# Mutations in a minibinder designed against a GreA/GreB C-terminal domain-containing protein

The starting design was a 94-residue minibinder modelled against a transcription elongation factor GreA/GreB C-terminal domain-containing protein from the Parcubacteria group.

Target sequence: MNQERKKVLLNRLGKYLVQSRENADRSQKTLQYYAEQALSSWSIAGERKHAETELKLTQGLLEKAQMIRREVTASSEASLVRVFPPCFVVIELEGNKKKENRFYFLEVGSQIPGLKMISPSSPLGQAILNKRVGEHFSCEVETATISGTIKKIE

Starting design: GRRVRRRRAVIKGAERSEDTYTLYVLVREDDESRRYRVVVNRYDGSVEVERLGGEEEVEDEELEEEYYIFLLSGDPEEVEELRRRAIARILEEQ

Predicted starting complex, target first:
């Protein structure tokens, strides 16, 4: 991934990691609170179960964010000829005044607030994987076809 | 019959902000249509639903395109789960 794109991504990811850790910490404290309540209360058992579920969710989000940081940090800064994660990719869509869409293309299939991200597991990711600048791609969604060209790979 | 109350939910568009994904959902039940704004917090996944007024129908090509990009760019299982949660949340508000 280009050095400047990598810097932008890691900066945004750092802010998200702070928030994700705080969310996980709050979920942990909520579970701890209900675990310390009277264990003989049947109503508390249900609330404890919900707190366990929330902790799994927030822990999962934190773990995915950490995986993304590792992928990006380990990425080569060498130029790419073909779309391959991790990279920054620009596509130009047909039929919308050649509107550009900019994505971070990452192996880990998760979304970071404030950034547009795609992975090889997504339909768009599959359609652009291994494509060169100038190559055409097409994919279908519901009743529409989305198509365009690769404009830039960084 | 048992199928007198048939409901169909169609996502008509999406928006993305730093903090949220917003889905615009049209629910059709027999002769009635209801529009909803479903806001998903991107930090914790919580979902809030707001019923929109029935005064104006807006077909916005940019919102529709963003929805298709959302469908195409996300992991299929995560995208489907989010759609399912949004629709389920709307049905619960009735």
């Amino acid at each position: 991934m280009n050095q400047e794109r990598k810097k932008v991504l890691l900066n945004r990811l750092g802010k998200y990691l702070v928030q994700s850790r705080e969310n996980a910490d709050r979920s942990q404290k909520t579970l701890q609170y209900y675990a310390e309540q009277a264990l003989s209360s049947w109503s508390i058992a249900g609330e404890r179960k919900h707190a366990e579920t929330e902790l799994k969710l927030t822990q999962g989000l934190l773990e995915k964010a950490q995986m993304i940081r590792r992928e990006v940090t380990a990425s080569s800064e060498a130029s790419l000829v073909r779309v391959f994660p991790p990279c920054f990719v620009v596509i130009e869509l047909e039929g919308n005044k050649k509107k550009e869409n900019r994505f971070y293309f990452l192996e880990v299939g998760s979304q970071i607030p404030g950034l547009k991200m795609i992975s090889p597991s997504s339909p768009l990711g599959q359609a652009i994987l291994n494509k060169r600048v100038g190559e055409h791609f097409s994919c279908e969604v519901e009743t529409a076809t989305i198509s365009g060209t690769i404009k830039k790979i960084e | 019959g048992r199928r007198v109350r048939r409901r169909r939910a169609v996502i008509k568009g999406a928006e993305r902000s730093e903090d949220t994904y917003t889905l615009y959902v049209l629910v059709r039940e027999d002769d009635e249509s209801r529009r909803y704004r479903v806001v998903v917090n991107r930090y914790d996944g919580s979902v809030e639903v707001e019923r929109l007024g029935g005064e104006e129908e807006v077909e916005d090509e940019e919102l529709e395109e963003e929805y298709y990009i959302f469908l195409l760019s996300g992991d299929p299982e995560e995208v489907e789960e989010l759609r399912r949660r949004a629709i389920a949340r709307i049905l619960e508000e009735q």

The binder's first helix laid Tyr68, Leu71 and Leu72 against a largely nonpolar target surface around Val141 and Ile146. Nearby, binder Asp75 hydrogen-bonded to target Ser121, while a separate loop set Tyr43 against target Tyr16, Gln19 and Pro113. All structures and outcomes described here were predicted by computation, and none was measured. Each trial mutated the parent sequence, meaning the best design up to that point.

## Ile69 to Glu

Ile69, in the binder's first helix, rested against target Phe103. With glutamate there, the variant performed about as well as the parent sequence in silico and was not retained. Glu69 formed a salt bridge with target Lys116, while binder Tyr68 and Leu72 lost some packing, so the gain and losses may have cancelled.

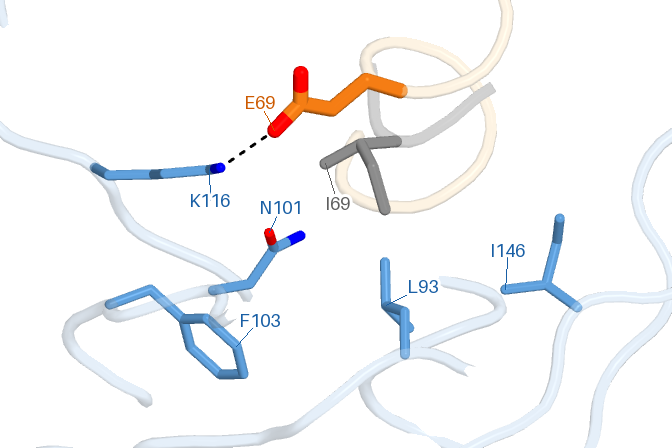
Ile69 to Glu near target Phe103 and Lys116, with the old side chain gray, the new one orange and target residues blue. In every panel, a dashed line is a polar contact in that particular model; the description keeps to bonds found in a majority of the models.

## Arg16 to Lys and Glu66 to Leu

Binder Arg16, on the first strand, grazed target Gln111, Leu115 and Lys116, and Glu66, in the first helix, formed a salt bridge with that lysine. The pair was computed to be strongly unfavorable and was discarded. No reliable binding pose emerged. Leucine cannot keep the salt bridge, a plausible cost, although neither mutation was tested alone.

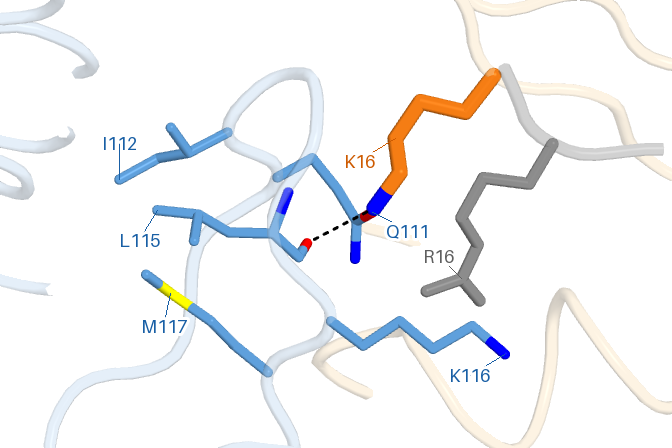
Arg16 to Lys, with target Gln111, Leu115 and Lys116.

## Tyr43 to Glu and Leu71 to Arg

The binder's loop residue Tyr43 lay against target Tyr16, Gln19 and Pro113, and its helical Leu71 against target Val141 and Glu142. This variant underperformed by a wide margin in silico and was dropped. It could not be placed confidently on the target. Both mutations put charge where an uncharged side chain had packed, and either could have been responsible.

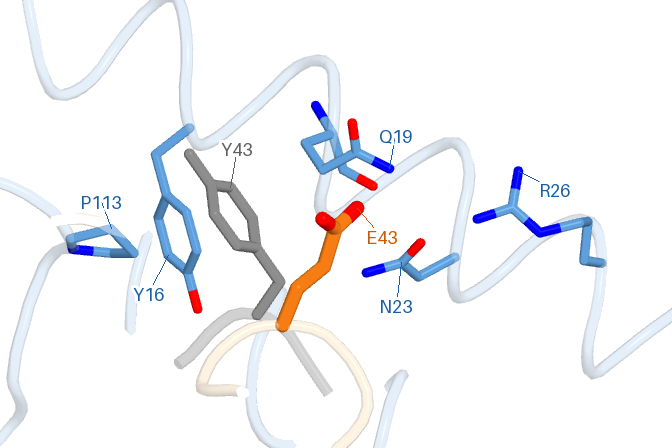
Tyr43 to Glu, laid onto the parent sequence's pose, with target Tyr16, Gln19 and Pro113.

## Tyr43 to Phe and Leu72 to Tyr

Binder Tyr43 was mutated again, now with Leu72, which nestled among target Pro123, Cys139, Val141 and Ile146 and made backbone hydrogen bonds to Ser122 and Leu124. The combination was computed to be unfavorable, leaving the parent sequence in place. Its pose was uncertain. Tyrosine may have been too bulky at position 72, though the hydroxyl lost at position 43 could also have mattered.

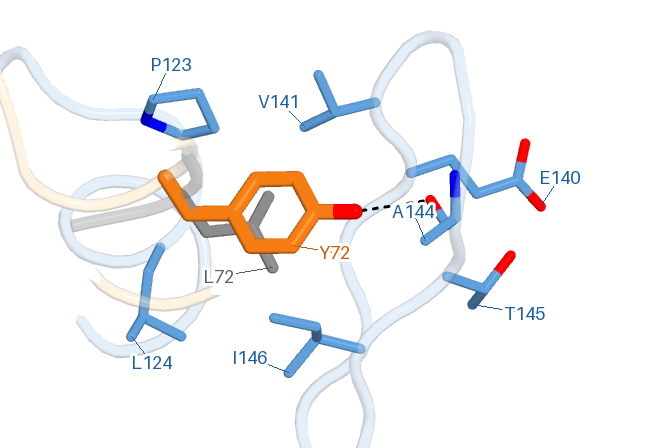
Leu72 to Tyr, with target Pro123, Leu124, Val141 and Ile146.

## Gly74 to Ala

Gly74, in the loop after the binder's first helix, only brushed target Ser122 and Pro123. The alanine variant greatly outperformed the starting design in silico and became the parent sequence. Ala74 itself still made little contact, but binder Asp75 gained a hydrogen bond to target Ser119 and packing against Ser121. Binder Ser73 replaced Ile69 against target Phe103, and Leu72 lost its contacts with target Ser122 and Pro123. Alanine restricts the backbone more than glycine does, so it may have steadied the turn and positioned its neighbors.

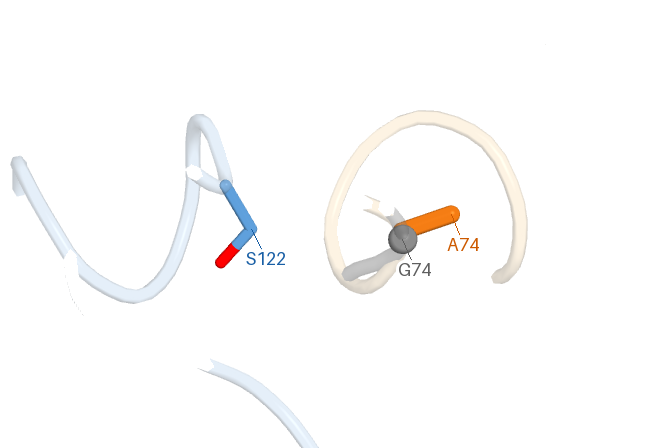
Gly74 to Ala, beside target Ser122.

## Glu78 to Gln

In the binder's second helix, Glu78 formed a salt bridge with target Lys64. Removing its charge was computed to be roughly neutral, and the mutation was not kept. Gln78 instead hydrogen-bonded to the backbone of target Gly109, apparently an even exchange.

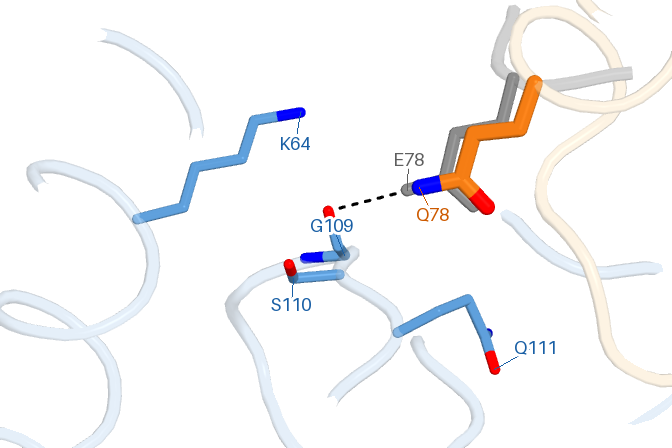
Glu78 to Gln, with target Lys64 and Gly109.

## Glu18 to Val

The binder's loop residue Glu18 paired with target Arg12. Valine made little difference in silico, so the parent sequence stood. Val18 just reached target Pro113 and Gly114, while binder Glu65 gained contacts with target Asn96 and Lys97. The salt bridge seemed dispensable.

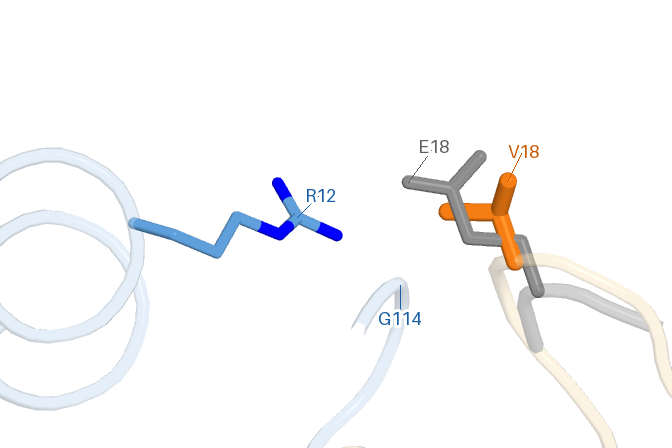
Glu18 to Val, with target Arg12 and Gly114.

## Tyr68 to Glu and Ser73 to Val

Both positions lay in the binder's first helix, Tyr68 against target Val141 and Ala144, and Ser73 against target Phe103. Together the mutations were computed to be favorable, and both entered the parent sequence. Glu68 formed a salt bridge with target Lys98, and Val73 packed against Phe103 and Ile118. Binder Arg16 and Ile69 reached target Glu100 and Arg42 bonded to the target Gln111 backbone, while Tyr67 lost its hydrogen bond to target Glu142. An acid near lysine and a nonpolar group on a hydrophobic patch could both have helped, but their contributions were not separated.

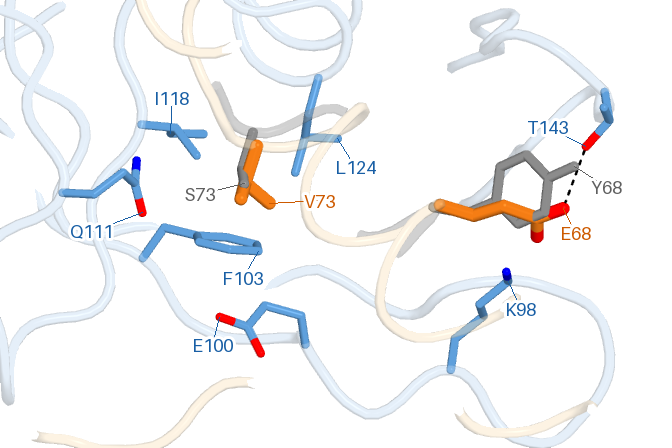
Tyr68 to Glu and Ser73 to Val, with target Lys98, Phe103 and Ile118.

## Tyr67 to Phe

Tyr67, in the binder's first helix, now made only glancing contact with target Glu142. The phenylalanine variant underperformed in silico and was set aside. Phe67 remained marginal, and the bonds from binder Arg42 to target Gln111 and from binder Glu68 to target Lys98 disappeared. The hydroxyl's hydrogen bond to Glu142, seen in related models, may have mattered, but the local contacts did not explain the decline.

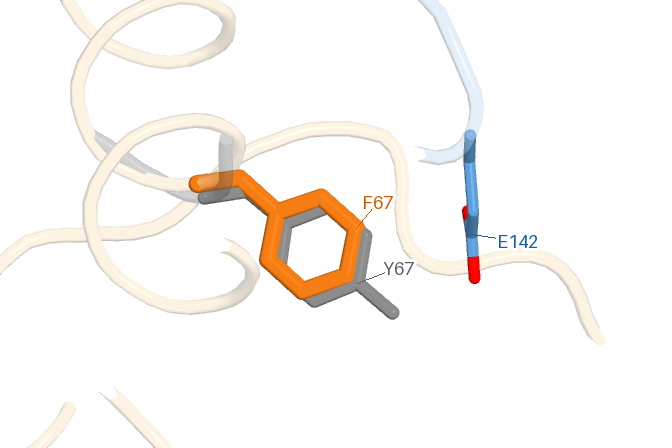
Tyr67 to Phe, beside target Glu142.

## Glu65 to Asp

Binder Glu65, in the first helix, leaned on target Lys97. Shortening it had no clear computed effect, and glutamate was kept. Asp65 and binder Glu68 both formed salt bridges with Lys97, and Tyr67 regained its bond to target Glu142, while the links to target Lys98 and Gln111 lapsed. The polar contacts seemed to rearrange without net benefit.

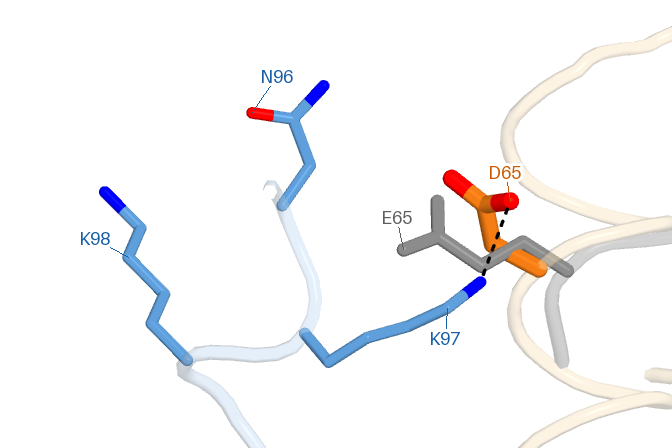
Glu65 to Asp, with target Asn96, Lys97 and Lys98.

## Ile69 to Asp and Ala74 to Asn

Binder Ile69 packed against target Glu100, and Ala74 lightly touched target Gln111, Ser122 and Pro123. The double mutation was computed to be unfavorable and was not adopted. Asn74 settled against Gln111, but Asp69 found no lasting partner, and binder Glu68 lost target Lys98. Aspartate forms helices poorly and may have been repelled by Glu100, or asparagine may have disturbed the turn.

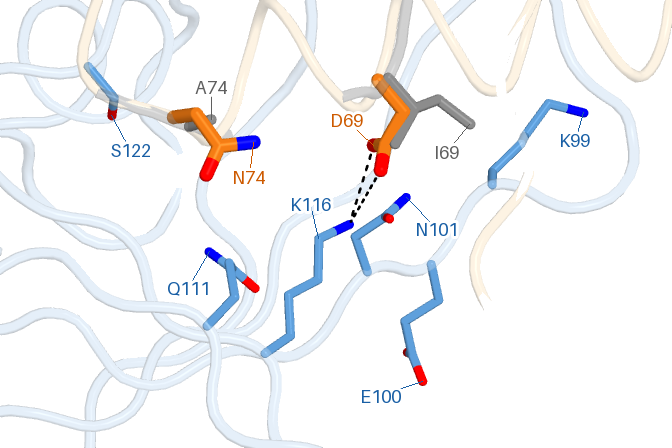
Ile69 to Asp and Ala74 to Asn, with target Glu100, Gln111 and Ser122.

## Leu72 to Ala and Val73 to Thr

Binder Leu72 contacted target Leu124, Val141 and Ile146, and Val73 contacted target Phe103 and Ile118. The variant roughly matched the parent sequence in silico and did not replace it. Ala72 kept only the backbone hydrogen bond with Leu124, and Thr73 kept only Ile118. Binder Glu78 gained a bond to target Ser110, while links to target Lys98, Glu100 and Gln111 were lost. Leucine's bulk thus appeared less necessary than its packing had suggested.

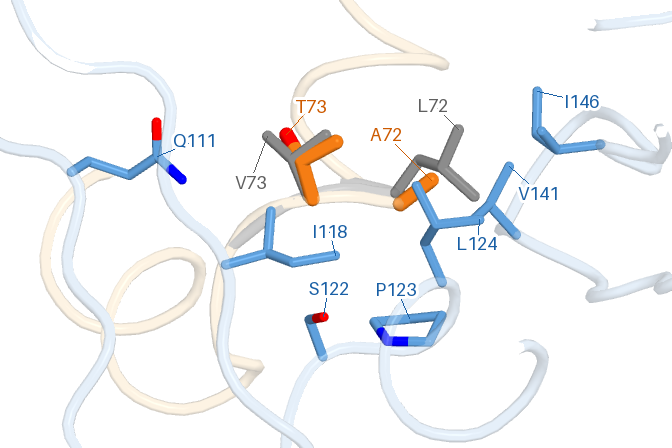
Leu72 to Ala and Val73 to Thr, with target Ile118, Leu124, Val141 and Ile146.

## Asp44 to Thr and Leu72 to Ala

The binder's loop residue Asp44 skimmed target Asn23, Leu57, Thr58 and Leu61, while Leu72 still packed against target Leu124, Val141 and Ile146. This pair outperformed the parent sequence in silico, and both mutations were carried forward. Thr44 packed against target Glu54, and Ala72 preserved the backbone bond with Leu124. Binder Glu78 left target Lys64 for the Gln111 backbone, which Arg42 released, and Glu68 lost target Lys98. Removing a negative charge near Glu54 may have helped, but the preceding trial also altered position 73 and so could not isolate threonine's contribution.

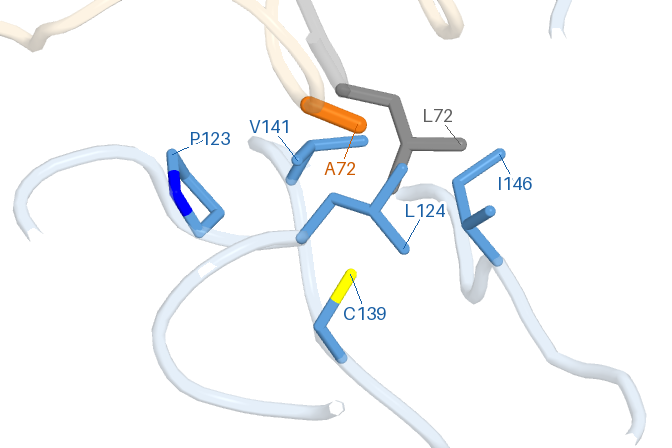
Leu72 to Ala, with target Leu124, Val141 and Ile146.

## Tyr67 to Lys and Asp75 to Ser

In this parent sequence, Tyr67 hydrogen-bonded to target Glu142, and the loop residue Asp75 packed against target Ser121 while bonding to Ser119 and the Ser122 backbone. Replacing both was computed to be unfavorable, so neither mutation was kept. Lys67 made no persistent contact despite the nearby acid, and Ser75 retained only the packing. The lost hydrogen bonds at either position could account for the result.

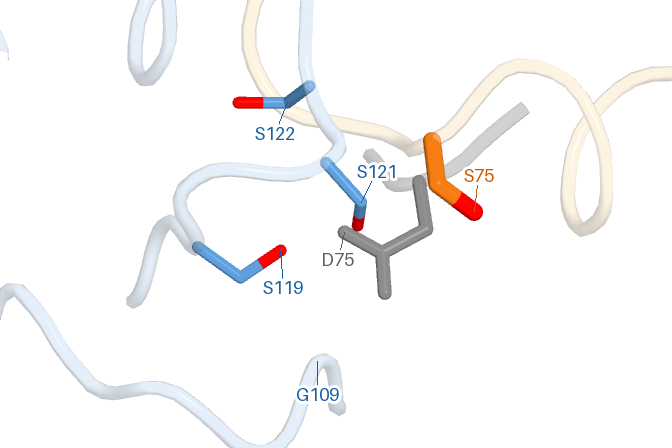
Asp75 to Ser, with target Ser119, Ser121 and Ser122.

## Ser46 to Arg and Glu55 to Ser

Neither Ser46, on the binder's fourth strand, nor Glu55, in a binder loop, touched the target consistently. The variant performed on a par with the parent sequence in silico and was passed over. Arg46 merely grazed target His50 and Ser55 remained without a partner, as expected of peripheral positions.

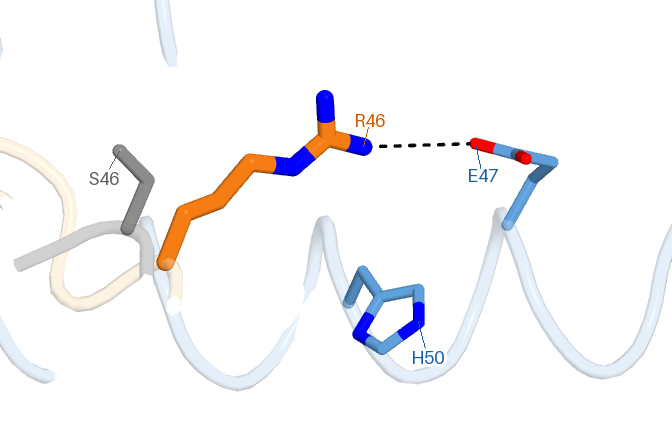
Ser46 to Arg, with target Glu47 and His50.

## Ser46 to Arg and Ile69 to Met

The same mutation of the uncontacted Ser46 was combined with one at binder Ile69, which rested on target Glu100. The computed outcome was essentially unchanged, as was the parent sequence. Arg46 formed a salt bridge with target Glu54, Met69 packed against target Leu93, and binder Arg42 bonded to the target Ile112 backbone. These new contacts brought no evident advantage, perhaps because ordering long, flexible side chains carries a cost.

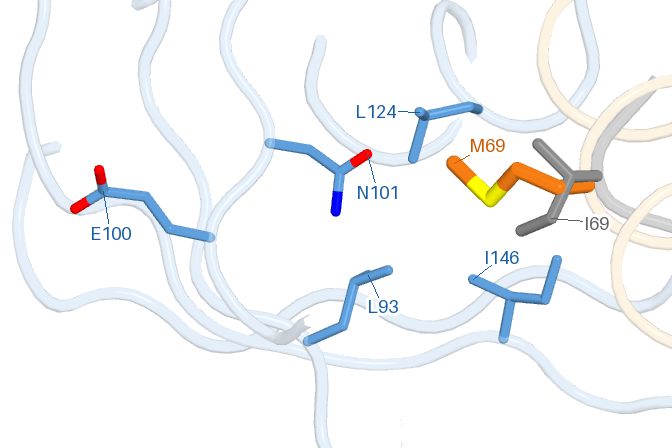
Ile69 to Met, with target Leu93 and Glu100.

## Arg85 to Leu

Arg85, in the binder's second helix, lay against target Leu57. Leucine underperformed in silico, and arginine was retained. Leu85 made no steady contact, although binder Arg42 and Val73 gained contacts with target Gln111. Despite being hydrophobic, leucine was probably too short to reach Leu57.

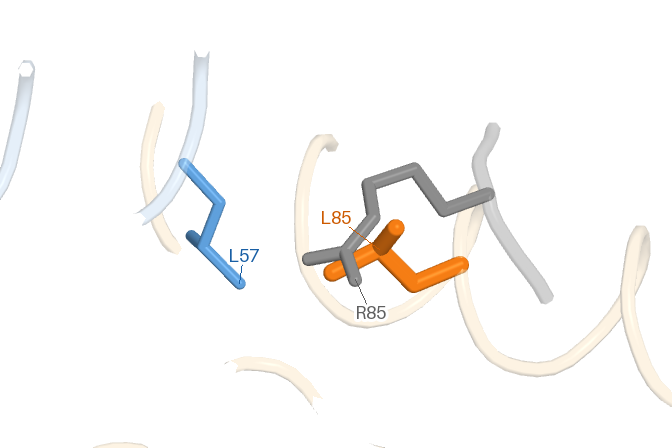
Arg85 to Leu, with target Leu57.

## Arg16 to Tyr and Ala74 to Thr

Binder Arg16 formed a salt bridge with target Glu100, and Ala74 packed against target Gln111. These mutations were computed to be unfavorable together and were not carried forward. Tyr16 of the binder lost steady contact, and Thr74 only brushed Gln111, Ser122 and Pro123. Binder Glu78 returned from the Gln111 backbone to target Lys64, while Tyr21 and Arg42 picked up contacts nearby. The missing salt bridge, a branched side chain in the turn, or both may have been responsible.

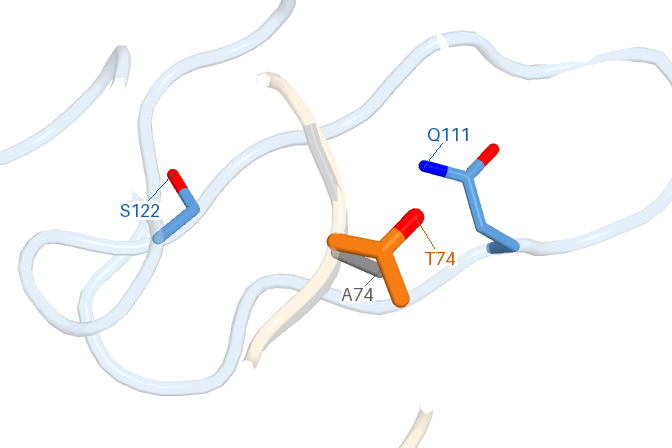
Ala74 to Thr, with target Gln111 and Ser122.

## The final design and the target's preferences

The best design carried Asp44 to Thr, Tyr68 to Glu, Leu72 to Ala, Ser73 to Val and Gly74 to Ala. It far outperformed the starting design in silico, and its interface was predicted with confidence.

Final design: GRRVRRRRAVIKGAERSEDTYTLYVLVREDDESRRYRVVVNRYTGSVEVERLGGEEEVEDEELEEEYEIFLAVADPEEVEELRRRAIARILEEQ

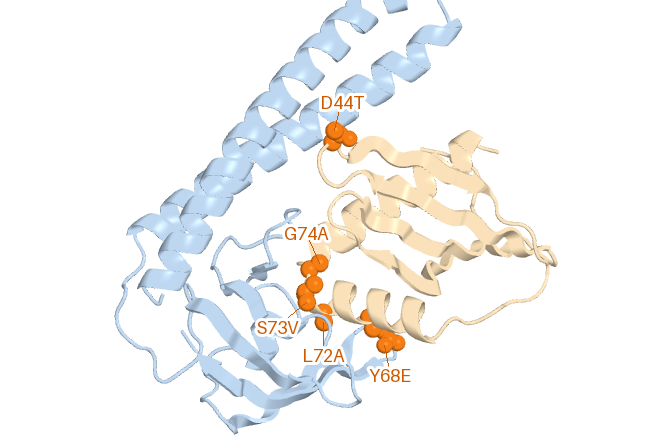
The whole final complex, with the target pale blue, the binder pale orange and side chains that differ from the start as orange spheres.

The predictions favored an interface centered on the binder's first helix and the following turn. The clearest preference was alanine at position 74, where asparagine and threonine appeared only in underperforming pairs. Around it, the models favored nonpolar Leu71 against target Val141, a small residue at position 72 keeping the backbone bond to target Leu124, valine at 73 against target Ile118, and aspartate at 75 bonding to target Ser119 and Ser122.

Farther out, single mutations supported keeping binder Tyr67 near target Glu142 and the long Arg85 against target Leu57. Paired mutations gave less specific support for binder Tyr43 against target Pro113, uncharged Thr44 beside target Glu54, Arg16 facing target Glu100, and glutamates at 66 and 68 near the target's lysine-rich loop. Binder positions 18, 46, 55, 65 and 78 tolerated the substitutions tried, and position 69 accepted glutamate or methionine.

The predictions argued against phenylalanine at binder position 67 and leucine at 85 and, more tentatively, against charge at 43 or 71, an aromatic ring at 72 and aspartate at 69. They gave little reason to add peripheral salt bridges for their own sake.